A binder for this site had to cover a patchwork of exposed hydrophobic side chains, polar groups and charges of both signs, where approaching one charge could mean crowding another. The target was a DUF7344 domain-containing protein from Halorussus, and the binder an antibody Fv.

Target sequence: MSNTDSDAEMYEWNGGPNLGTMNDSTLNQAFDLLRNQRRRYVLKTLHTEPETVFSVDKIADNVLTHDPEAGDRDSVLVDLHHKILPRLADESIIDFDARTGTVRYRGGELVDDLLVTLTE

Starting binder: VH: QVQLEQSGAEVKKPGSSVKVSCKASGPSVLVYFISWVRQAPGQGLEWMGRIYLLDGTANYAQKFQGRVTFTADKSTATSYMELRSLKSEDTAVYYCARLRKKDGSLVMDVWGLGTTVTVSS VL: DIVMTQSPLSLPVIPGEPASISCRSSQSLLLSDGDNLLDWYLQKPGQSPQLLIYLASKRASGVPDRFSGSGSGTDFTLTISRVEAEDVGVYYCLQNLNSALLTFGGGTKLEIK

Predicted starting complex, target first:
Amino acid sequence: MSNTDSDAEMYEWNGGPNLGTMNDSTLNQAFDLLRNQRRRYVLKTLHTEPETVFSVDKIADNVLTHDPEAGDRDSVLVDLHHKILPRLADESIIDFDARTGTVRYRGGELVDDLLVTLTE
Amino acid sequence: QVQLEQSGAEVKKPGSSVKVSCKASGPSVLVYFISWVRQAPGQGLEWMGRIYLLDGTANYAQKFQGRVTFTADKSTATSYMELRSLKSEDTAVYYCARLRKKDGSLVMDVWGLGTTVTVSS
Amino acid sequence: DIVMTQSPLSLPVIPGEPASISCRSSQSLLLSDGDNLLDWYLQKPGQSPQLLIYLASKRASGVPDRFSGSGSGTDFTLTISRVEAEDVGVYYCLQNLNSALLTFGGGTKLEIK
Repeated sequence: MSNTDSDAEMYEWNGGPNLGTMNDSTLNQAFDLLRNQRRRYVLKTLHTEPETVFSVDKIADNVLTHDPEAGDRDSVLVDLHHKILPRLADESIIDFDARTGTVRYRGGELVDDLLVTLTE
Repeated sequence: QVQLEQSGAEVKKPGSSVKVSCKASGPSVLVYFISWVRQAPGQGLEWMGRIYLLDGTANYAQKFQGRVTFTADKSTATSYMELRSLKSEDTAVYYCARLRKKDGSLVMDVWGLGTTVTVSS
Repeated sequence: DIVMTQSPLSLPVIPGEPASISCRSSQSLLLSDGDNLLDWYLQKPGQSPQLLIYLASKRASGVPDRFSGSGSGTDFTLTISRVEAEDVGVYYCLQNLNSALLTFGGGTKLEIK
């Protein structure tokens, strides 16, 4: 049983559990994005913190604080630079400038709505 | 749709305090900030600060630091703004607004109707 | 603190004619990715403020095409291509580059001649 059964809150937040308004491809993309625990903490930081521009260092500090399985800072920075942030940028959820180490959250209506499940 | 309901008008004497409430309703309201903004009669808008409803973390504009306190009750999705040591200059309409990210900007896209606070002897 | 200065303070217009409102920031609001962190709000008489424009030029949902925002860095303009009676009110710019201290301009009152 997938997490889609608890998904009543996703697209129709007031209307109860119904993912029937999203096609299967969009649902699979959303679940793939949310499957990785560290990626979920990063998305939560970008969504809920008030900053309009984030440094990779700030994101790493938040991961180290909130992810109980974080590891050391250097490994978090490598993971952010080479895995997490590039993947989010490929999906157009963020703009990532690796040269300056800066991130801007662009999100999208679907991603923004799904992030509510990460904070409740 | 997110809606913000504010408490009713208040008439206060100088030196007292006032506490205005802002109840958020709708989907996912706890994951957004609430901004407090005031407007004195005939004057412009003045940002007072913000509070995160989920954990109660608040930030205050420097002008109000020490005189205003924001609190939150996450079980009712309600923010409170308390302004102390009131002066006649604090007579204003006090708005709450949802503060959220939109395409990389930080915007106030839903507003309460405002709470009129009148400070007079 | 980032100071926001608007002009004019009052702008009487004839319905059907264009209007322009200026906003100037004491610091550049331009980010390295080309975004400007400048918003416009409208407060109609007796109403709460409402978001019109964000990121200097993007219209909020439901805002008519006659409203447009332009400018970059420190100088910004809100333009109404053809003013309608329902457009009366006070227009405020807001910077959100400093997320710890959002600051509004002083406002521009649009009124019908």

Every structure and outcome here came from computational prediction, with nothing measured at the bench. Numbering runs sequentially along each chain. Binder residues are marked HC (heavy chain) or LC (light chain); unmarked residues are the target's. Each variant was built on and compared with the template, the best design up to then.

Initially, HC Ser28 and HC Val31 rested on helical Val116, HC Phe33 lay against Thr48 and Pro50, and LC Asp33 and LC Asp35 paired with Arg104 and Arg106.

## Variant 1

Mutating HC serine 28 to asparagine and HC lysine 101 to tyrosine gave a predicted affinity gain. HC Asn28 kept the Val116 contact and added hydrogen bonds to Asn18 and Asp113. HC Lys101 had bonded to the backbone of Leu46, Glu49 and Glu51; the tyrosine instead packed against His47 and Tyr105, plausible partners for a ring. The pose shifted, bringing HC Val31 against His47, Asp112 and Leu115. Either mutation could have been responsible, and both entered the template.

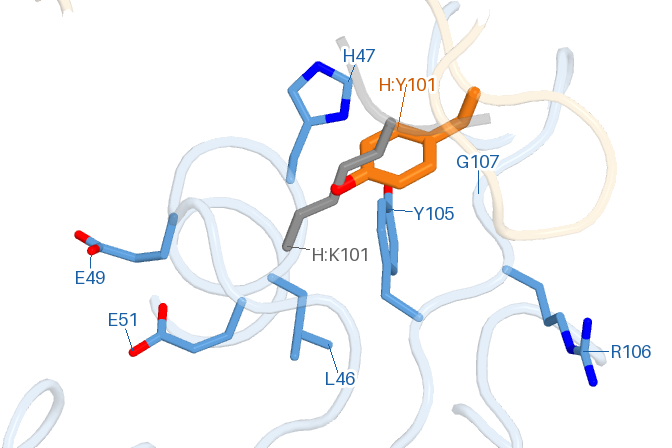
HC lysine 101 to tyrosine, with the old side chain gray, the new one orange, and target residues including His47 and Tyr105 blue. These views use one predicted model apiece and draw its polar contacts as dashes; only those that persist from model to model count as bonds in the text.

## Variant 2

With HC valine 31 to arginine and LC aspartate 33 to glutamine, the complex was predicted to form about as readily. The arginine gave up Leu115 and Val116 but formed a salt bridge with Asp113. The glutamine lost salt bridges to Arg104 and Arg106, yet removed a like charge beside Asp95. These trades may have cancelled, and the template stayed.

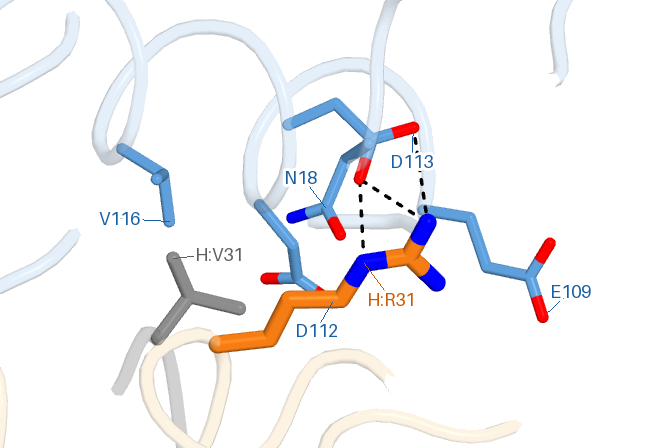
HC valine 31 to arginine near Asp112, Asp113 and Val116, with the old binder laid onto the new pose.

## Variant 3

Four HC mutations, phenylalanine 33 to leucine, arginine 50 to histidine, tyrosine 101 to phenylalanine and aspartate 103 to proline, were strongly detrimental to predicted affinity. The original residues had engaged Thr48, His47, Tyr105 and Arg106. No reliable pose emerged, so the damage could not be located.

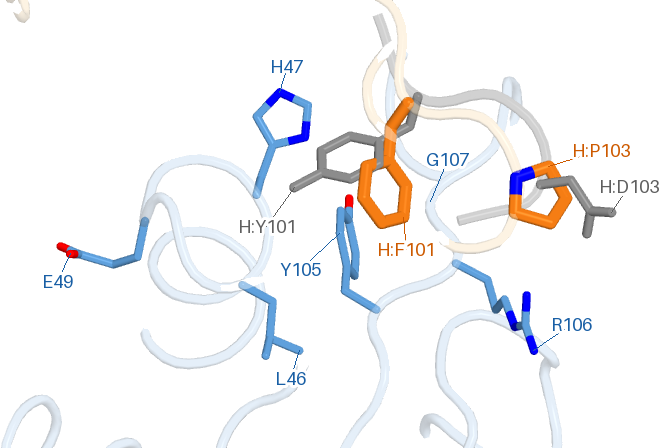
HC tyrosine 101 to phenylalanine and aspartate 103 to proline, laid onto the template's pose near His47, Tyr105 and Arg106.

## Variant 4

Combining HC tyrosine 32 to phenylalanine, HC tyrosine 101 to serine, LC leucine 31 to phenylalanine and LC leucine 37 to methionine sharply reduced modelled affinity. The binder could not be placed with confidence. Serine could hardly have replaced a ring's packing against His47 and Tyr105, though it was only one suspect.

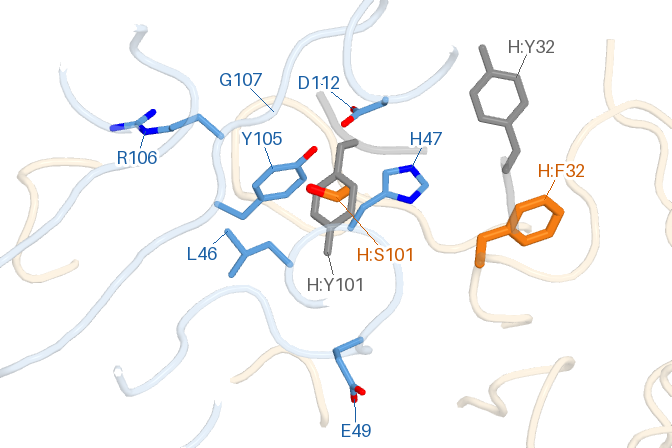
HC tyrosine 101 to serine and tyrosine 32 to phenylalanine, with His47, Tyr105 and Asp112.

## Variant 5

HC leucine 99 to methionine with LC leucine 37 to methionine was a predicted improvement. HC position 99 made no lasting target contact either way, and LC Met37 packed on Thr52 as leucine had. HC Tyr32 settled against Asp112, but the contacts did not clearly explain the gain. Both methionines were kept.

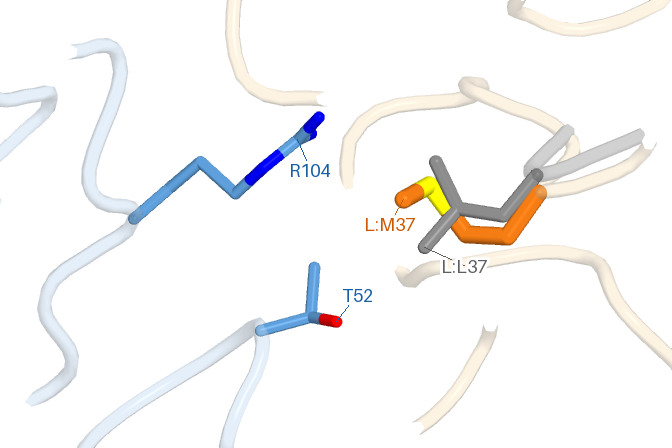
LC leucine 37 to methionine beside Thr52 and Arg104.

## Variant 6

The variant carrying HC leucine 54 to alanine, HC glycine 104 to lysine, HC leucine 106 to threonine and LC asparagine 36 to serine was expected to bind more tightly than the template. HC Gly104 had offered only backbone hydrogen bonds. Lysine kept the one to Arg104, packed along Arg104 and Arg106, and formed a salt bridge with Asp95, which may have outweighed the nearby positive charges and lost bonds to Arg106. HC Ala54 still touched Thr119, whose backbone gained a bond from HC Lys74; the other two positions made no persistent contact. All four mutations were carried forward.

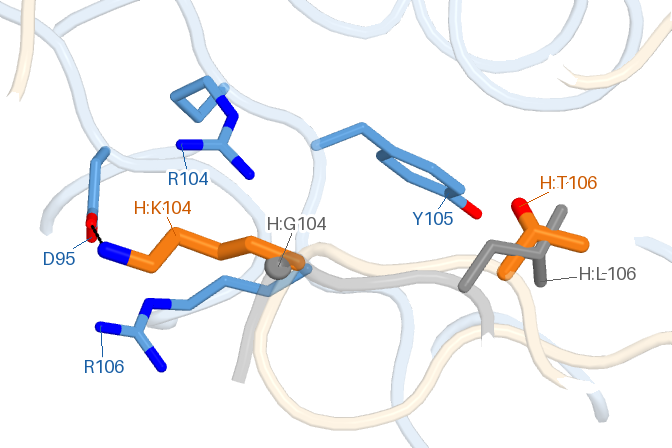
HC glycine 104 to lysine and leucine 106 to threonine, with Asp95, Arg104 and Arg106.

## Variant 7

HC glycine 26 to isoleucine with LC leucine 31 to asparagine brought a large predicted affinity loss. No dependable pose remained. LC Leu31 had covered Val53 and Arg104, a job probably less suited to a polar amide, although replacing the non-contacting glycine could also have strained its loop.

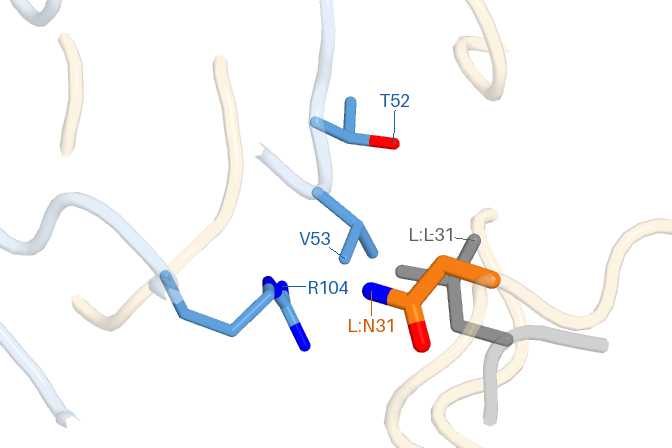
LC leucine 31 to asparagine, laid onto the template's pose near Val53 and Arg104.

## Variant 8

After HC asparagine 28 to serine and LC serine 99 to glycine, the modelled complex formed about as readily. HC Ser28 still hydrogen-bonded to Asp113, and LC Gly99 kept the backbone bond with Pro50, suggesting that the lost side-chain bond there mattered little. The template was unchanged.

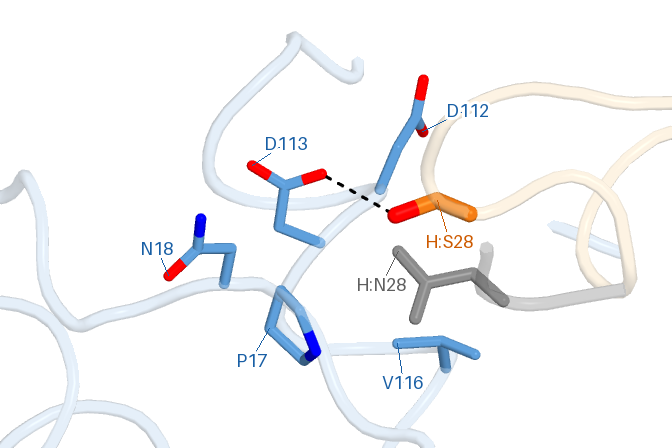
HC asparagine 28 to serine near Asn18, Asp113 and Val116.

## Variant 9

The computed effect of HC proline 27 to alanine, tyrosine 52 to leucine, aspartate 103 to serine and lysine 104 to aspartate was severely detrimental. HC Asp104 paired with Arg106 but abandoned Asp95, while HC Leu52 lost the tyrosine's His47 contact and only grazed Thr48. The pose shifted. The new salt bridge apparently could not repay these losses.

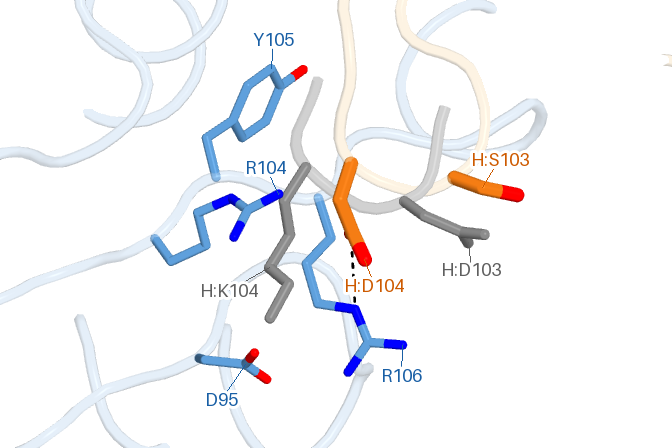
HC lysine 104 to aspartate and aspartate 103 to serine, with Asp95, Arg104 and Arg106.

## Variant 10

HC tyrosine 32 to aspartate plus LC leucine 31 to phenylalanine greatly reduced predicted affinity. HC Asp32 lost the tyrosine's packing and hydrogen bond with Asp112, which might have repelled it. LC Phe31 held Val53 but exchanged Arg104 for Thr52, perhaps fitting less well than leucine.

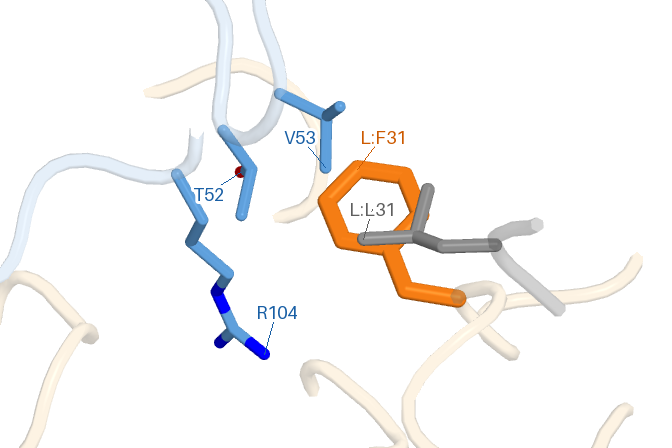
LC leucine 31 to phenylalanine beside Thr52, Val53 and Arg104.

## Variant 11

HC valine 31 to threonine with LC aspartate 35 to leucine was predicted to be a major setback. Threonine retained His47, Leu115 and Val116 but lost Asp112. LC Leu35 merely packed on Arg104, where aspartate had formed a salt bridge. Removing that countercharge, so near HC Lys104, may have been costly.

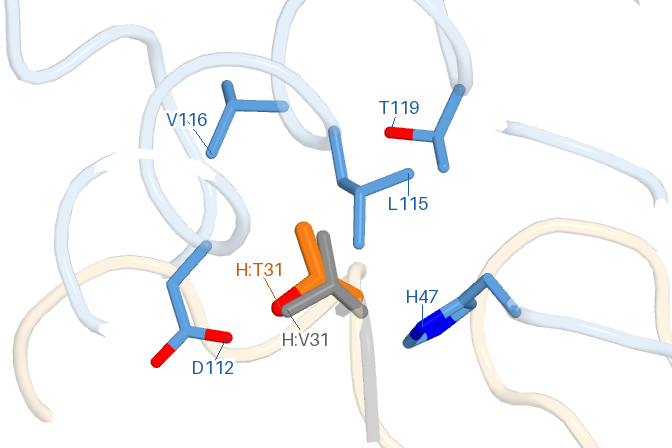
HC valine 31 to threonine among His47, Asp112, Leu115 and Val116.

## Variant 12

With HC tyrosine 32 to asparagine and HC aspartate 103 to glutamate, the design was expected to bind about as well as the template. Neither new residue held a steady contact, although HC Arg50 bonded to the Thr48 backbone and HC Lys74 packed on Thr119. The tyrosine's hold on Asp112 therefore seemed dispensable here. The template was retained.

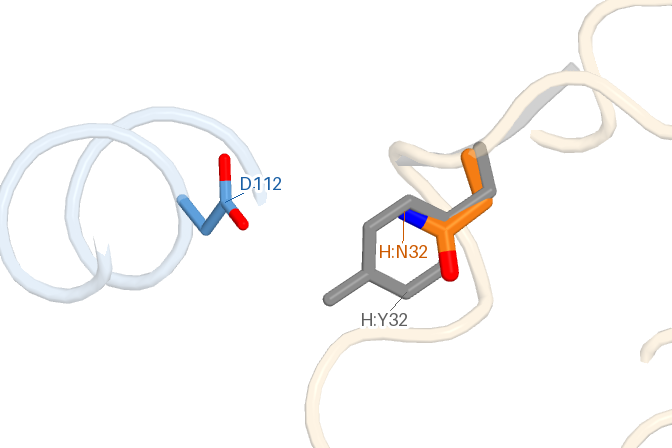
HC tyrosine 32 to asparagine near Asp112.

## Variant 13

HC asparagine 28 to proline and HC lysine 104 to serine produced a steep loss in computed affinity. Proline packed on Asp112 and Val116 but could not donate a hydrogen bond to Asp113. Serine kept only the backbone bond to Arg104. Two target aspartates thus lost partners, and either loss could have mattered.

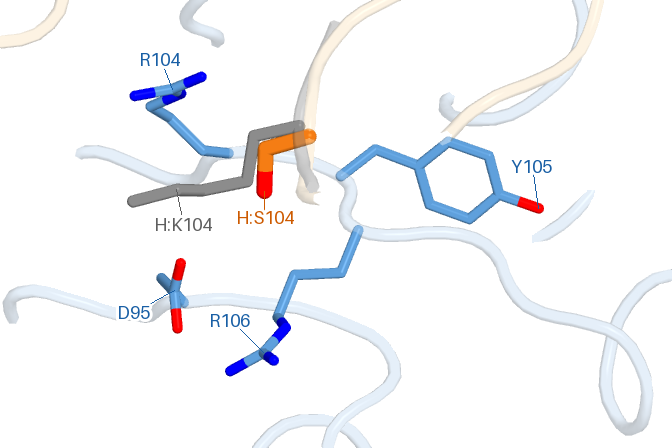
HC lysine 104 to serine, with Asp95, Arg104 and Arg106.

## Variant 14

Upon HC tyrosine 32 to phenylalanine, HC phenylalanine 33 to aspartate, LC leucine 97 to lysine and LC asparagine 98 to threonine, the complex was predicted to form far less readily. Its pose was too uncertain to read. The original residues had touched Asp112, Thr48, Thr52 and Pro50, respectively; putting charges in place of two hydrophobic residues was one possible cause.

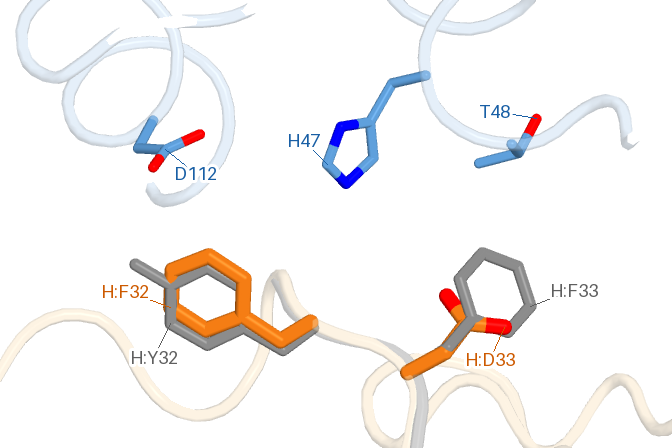
HC phenylalanine 33 to aspartate and tyrosine 32 to phenylalanine, laid onto the template's pose near Thr48 and Asp112.

## Variant 15

HC asparagine 28 to phenylalanine, HC valine 31 to isoleucine, HC tyrosine 101 to tryptophan and LC aspartate 35 to serine were together highly detrimental to modelled affinity. Isoleucine and tryptophan preserved their predecessors' contacts. However, HC Phe28 replaced the Asp113 hydrogen bond with packing, and LC Ser35 reduced the Arg104 salt bridge to a hydrogen bond. Extra bulk seemed a poor substitute for polar pairing.

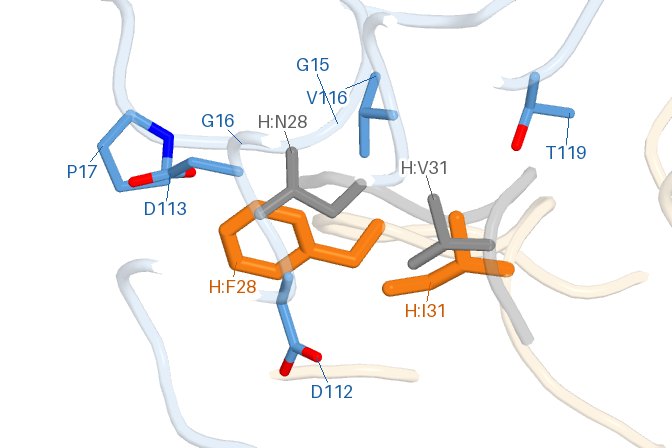
HC valine 31 to isoleucine and asparagine 28 to phenylalanine, with Asp112, Asp113 and Val116.

## Variant 16

HC valine 31 to asparagine, HC tyrosine 101 to leucine, LC leucine 31 to tyrosine and LC aspartate 35 to glutamate markedly reduced predicted affinity. No trustworthy pose was found. Contacts with Val116, Tyr105, Val53 and Arg104 were all at stake, so no single mutation could be blamed.

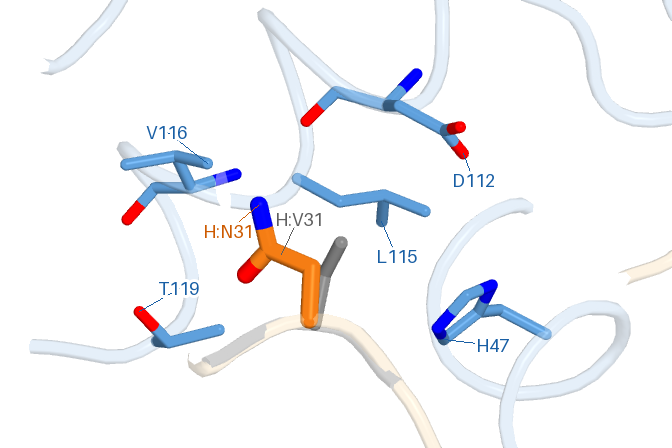
HC valine 31 to asparagine, laid onto the template's pose near His47, Leu115 and Val116.

## The final design

The best design was variant 6, which included the mutations of variants 1 and 5. It had a confidently modelled interface and far better predicted binding than the start.

Final binder: VH: QVQLEQSGAEVKKPGSSVKVSCKASGPNVLVYFISWVRQAPGQGLEWMGRIYLADGTANYAQKFQGRVTFTADKSTATSYMELRSLKSEDTAVYYCARMRYKDKSTVMDVWGLGTTVTVSS VL: DIVMTQSPLSLPVIPGEPASISCRSSQSLLLSDGDSMLDWYLQKPGQSPQLLIYLASKRASGVPDRFSGSGSGTDFTLTISRVEAEDVGVYYCLQNLNSALLTFGGGTKLEIK

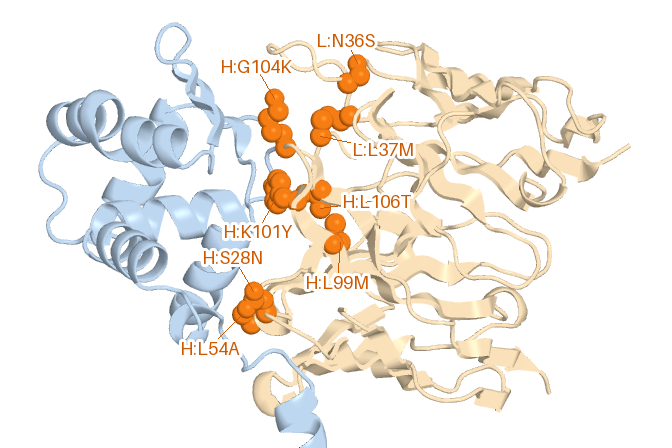
The final complex, with the target pale blue, the binder pale orange and side chains that differ from the start as orange spheres.

## What this target wants

Because mutations always came in groups, these preferences remain inferences. Along the helices, the predictions favored a small hydrogen-bond donor at HC 28 for Asp113, valine at HC 31 against Leu115 and Val116, and aromatic rings at HC 33 and HC 52 by Thr48. Arginine at HC 31 was tolerated in a variant where it reached Asp113.

On the strands and adjoining loops, they favored tyrosine at HC 101 against Tyr105, lysine at HC 104 for Asp95, aspartate at LC 35 for Arg104, leucine at LC 31 over Val53, and methionine at LC 37 against Thr52. HC 32, HC 103, LC 33 and LC 99 each accepted some change.

The predictions argued against proline or a bulky ring at HC 28, aromatic or polar replacements for LC Leu31, replacing HC Tyr101, and removing the charged partners of Asp95 at HC 104 and Arg104 at LC 35.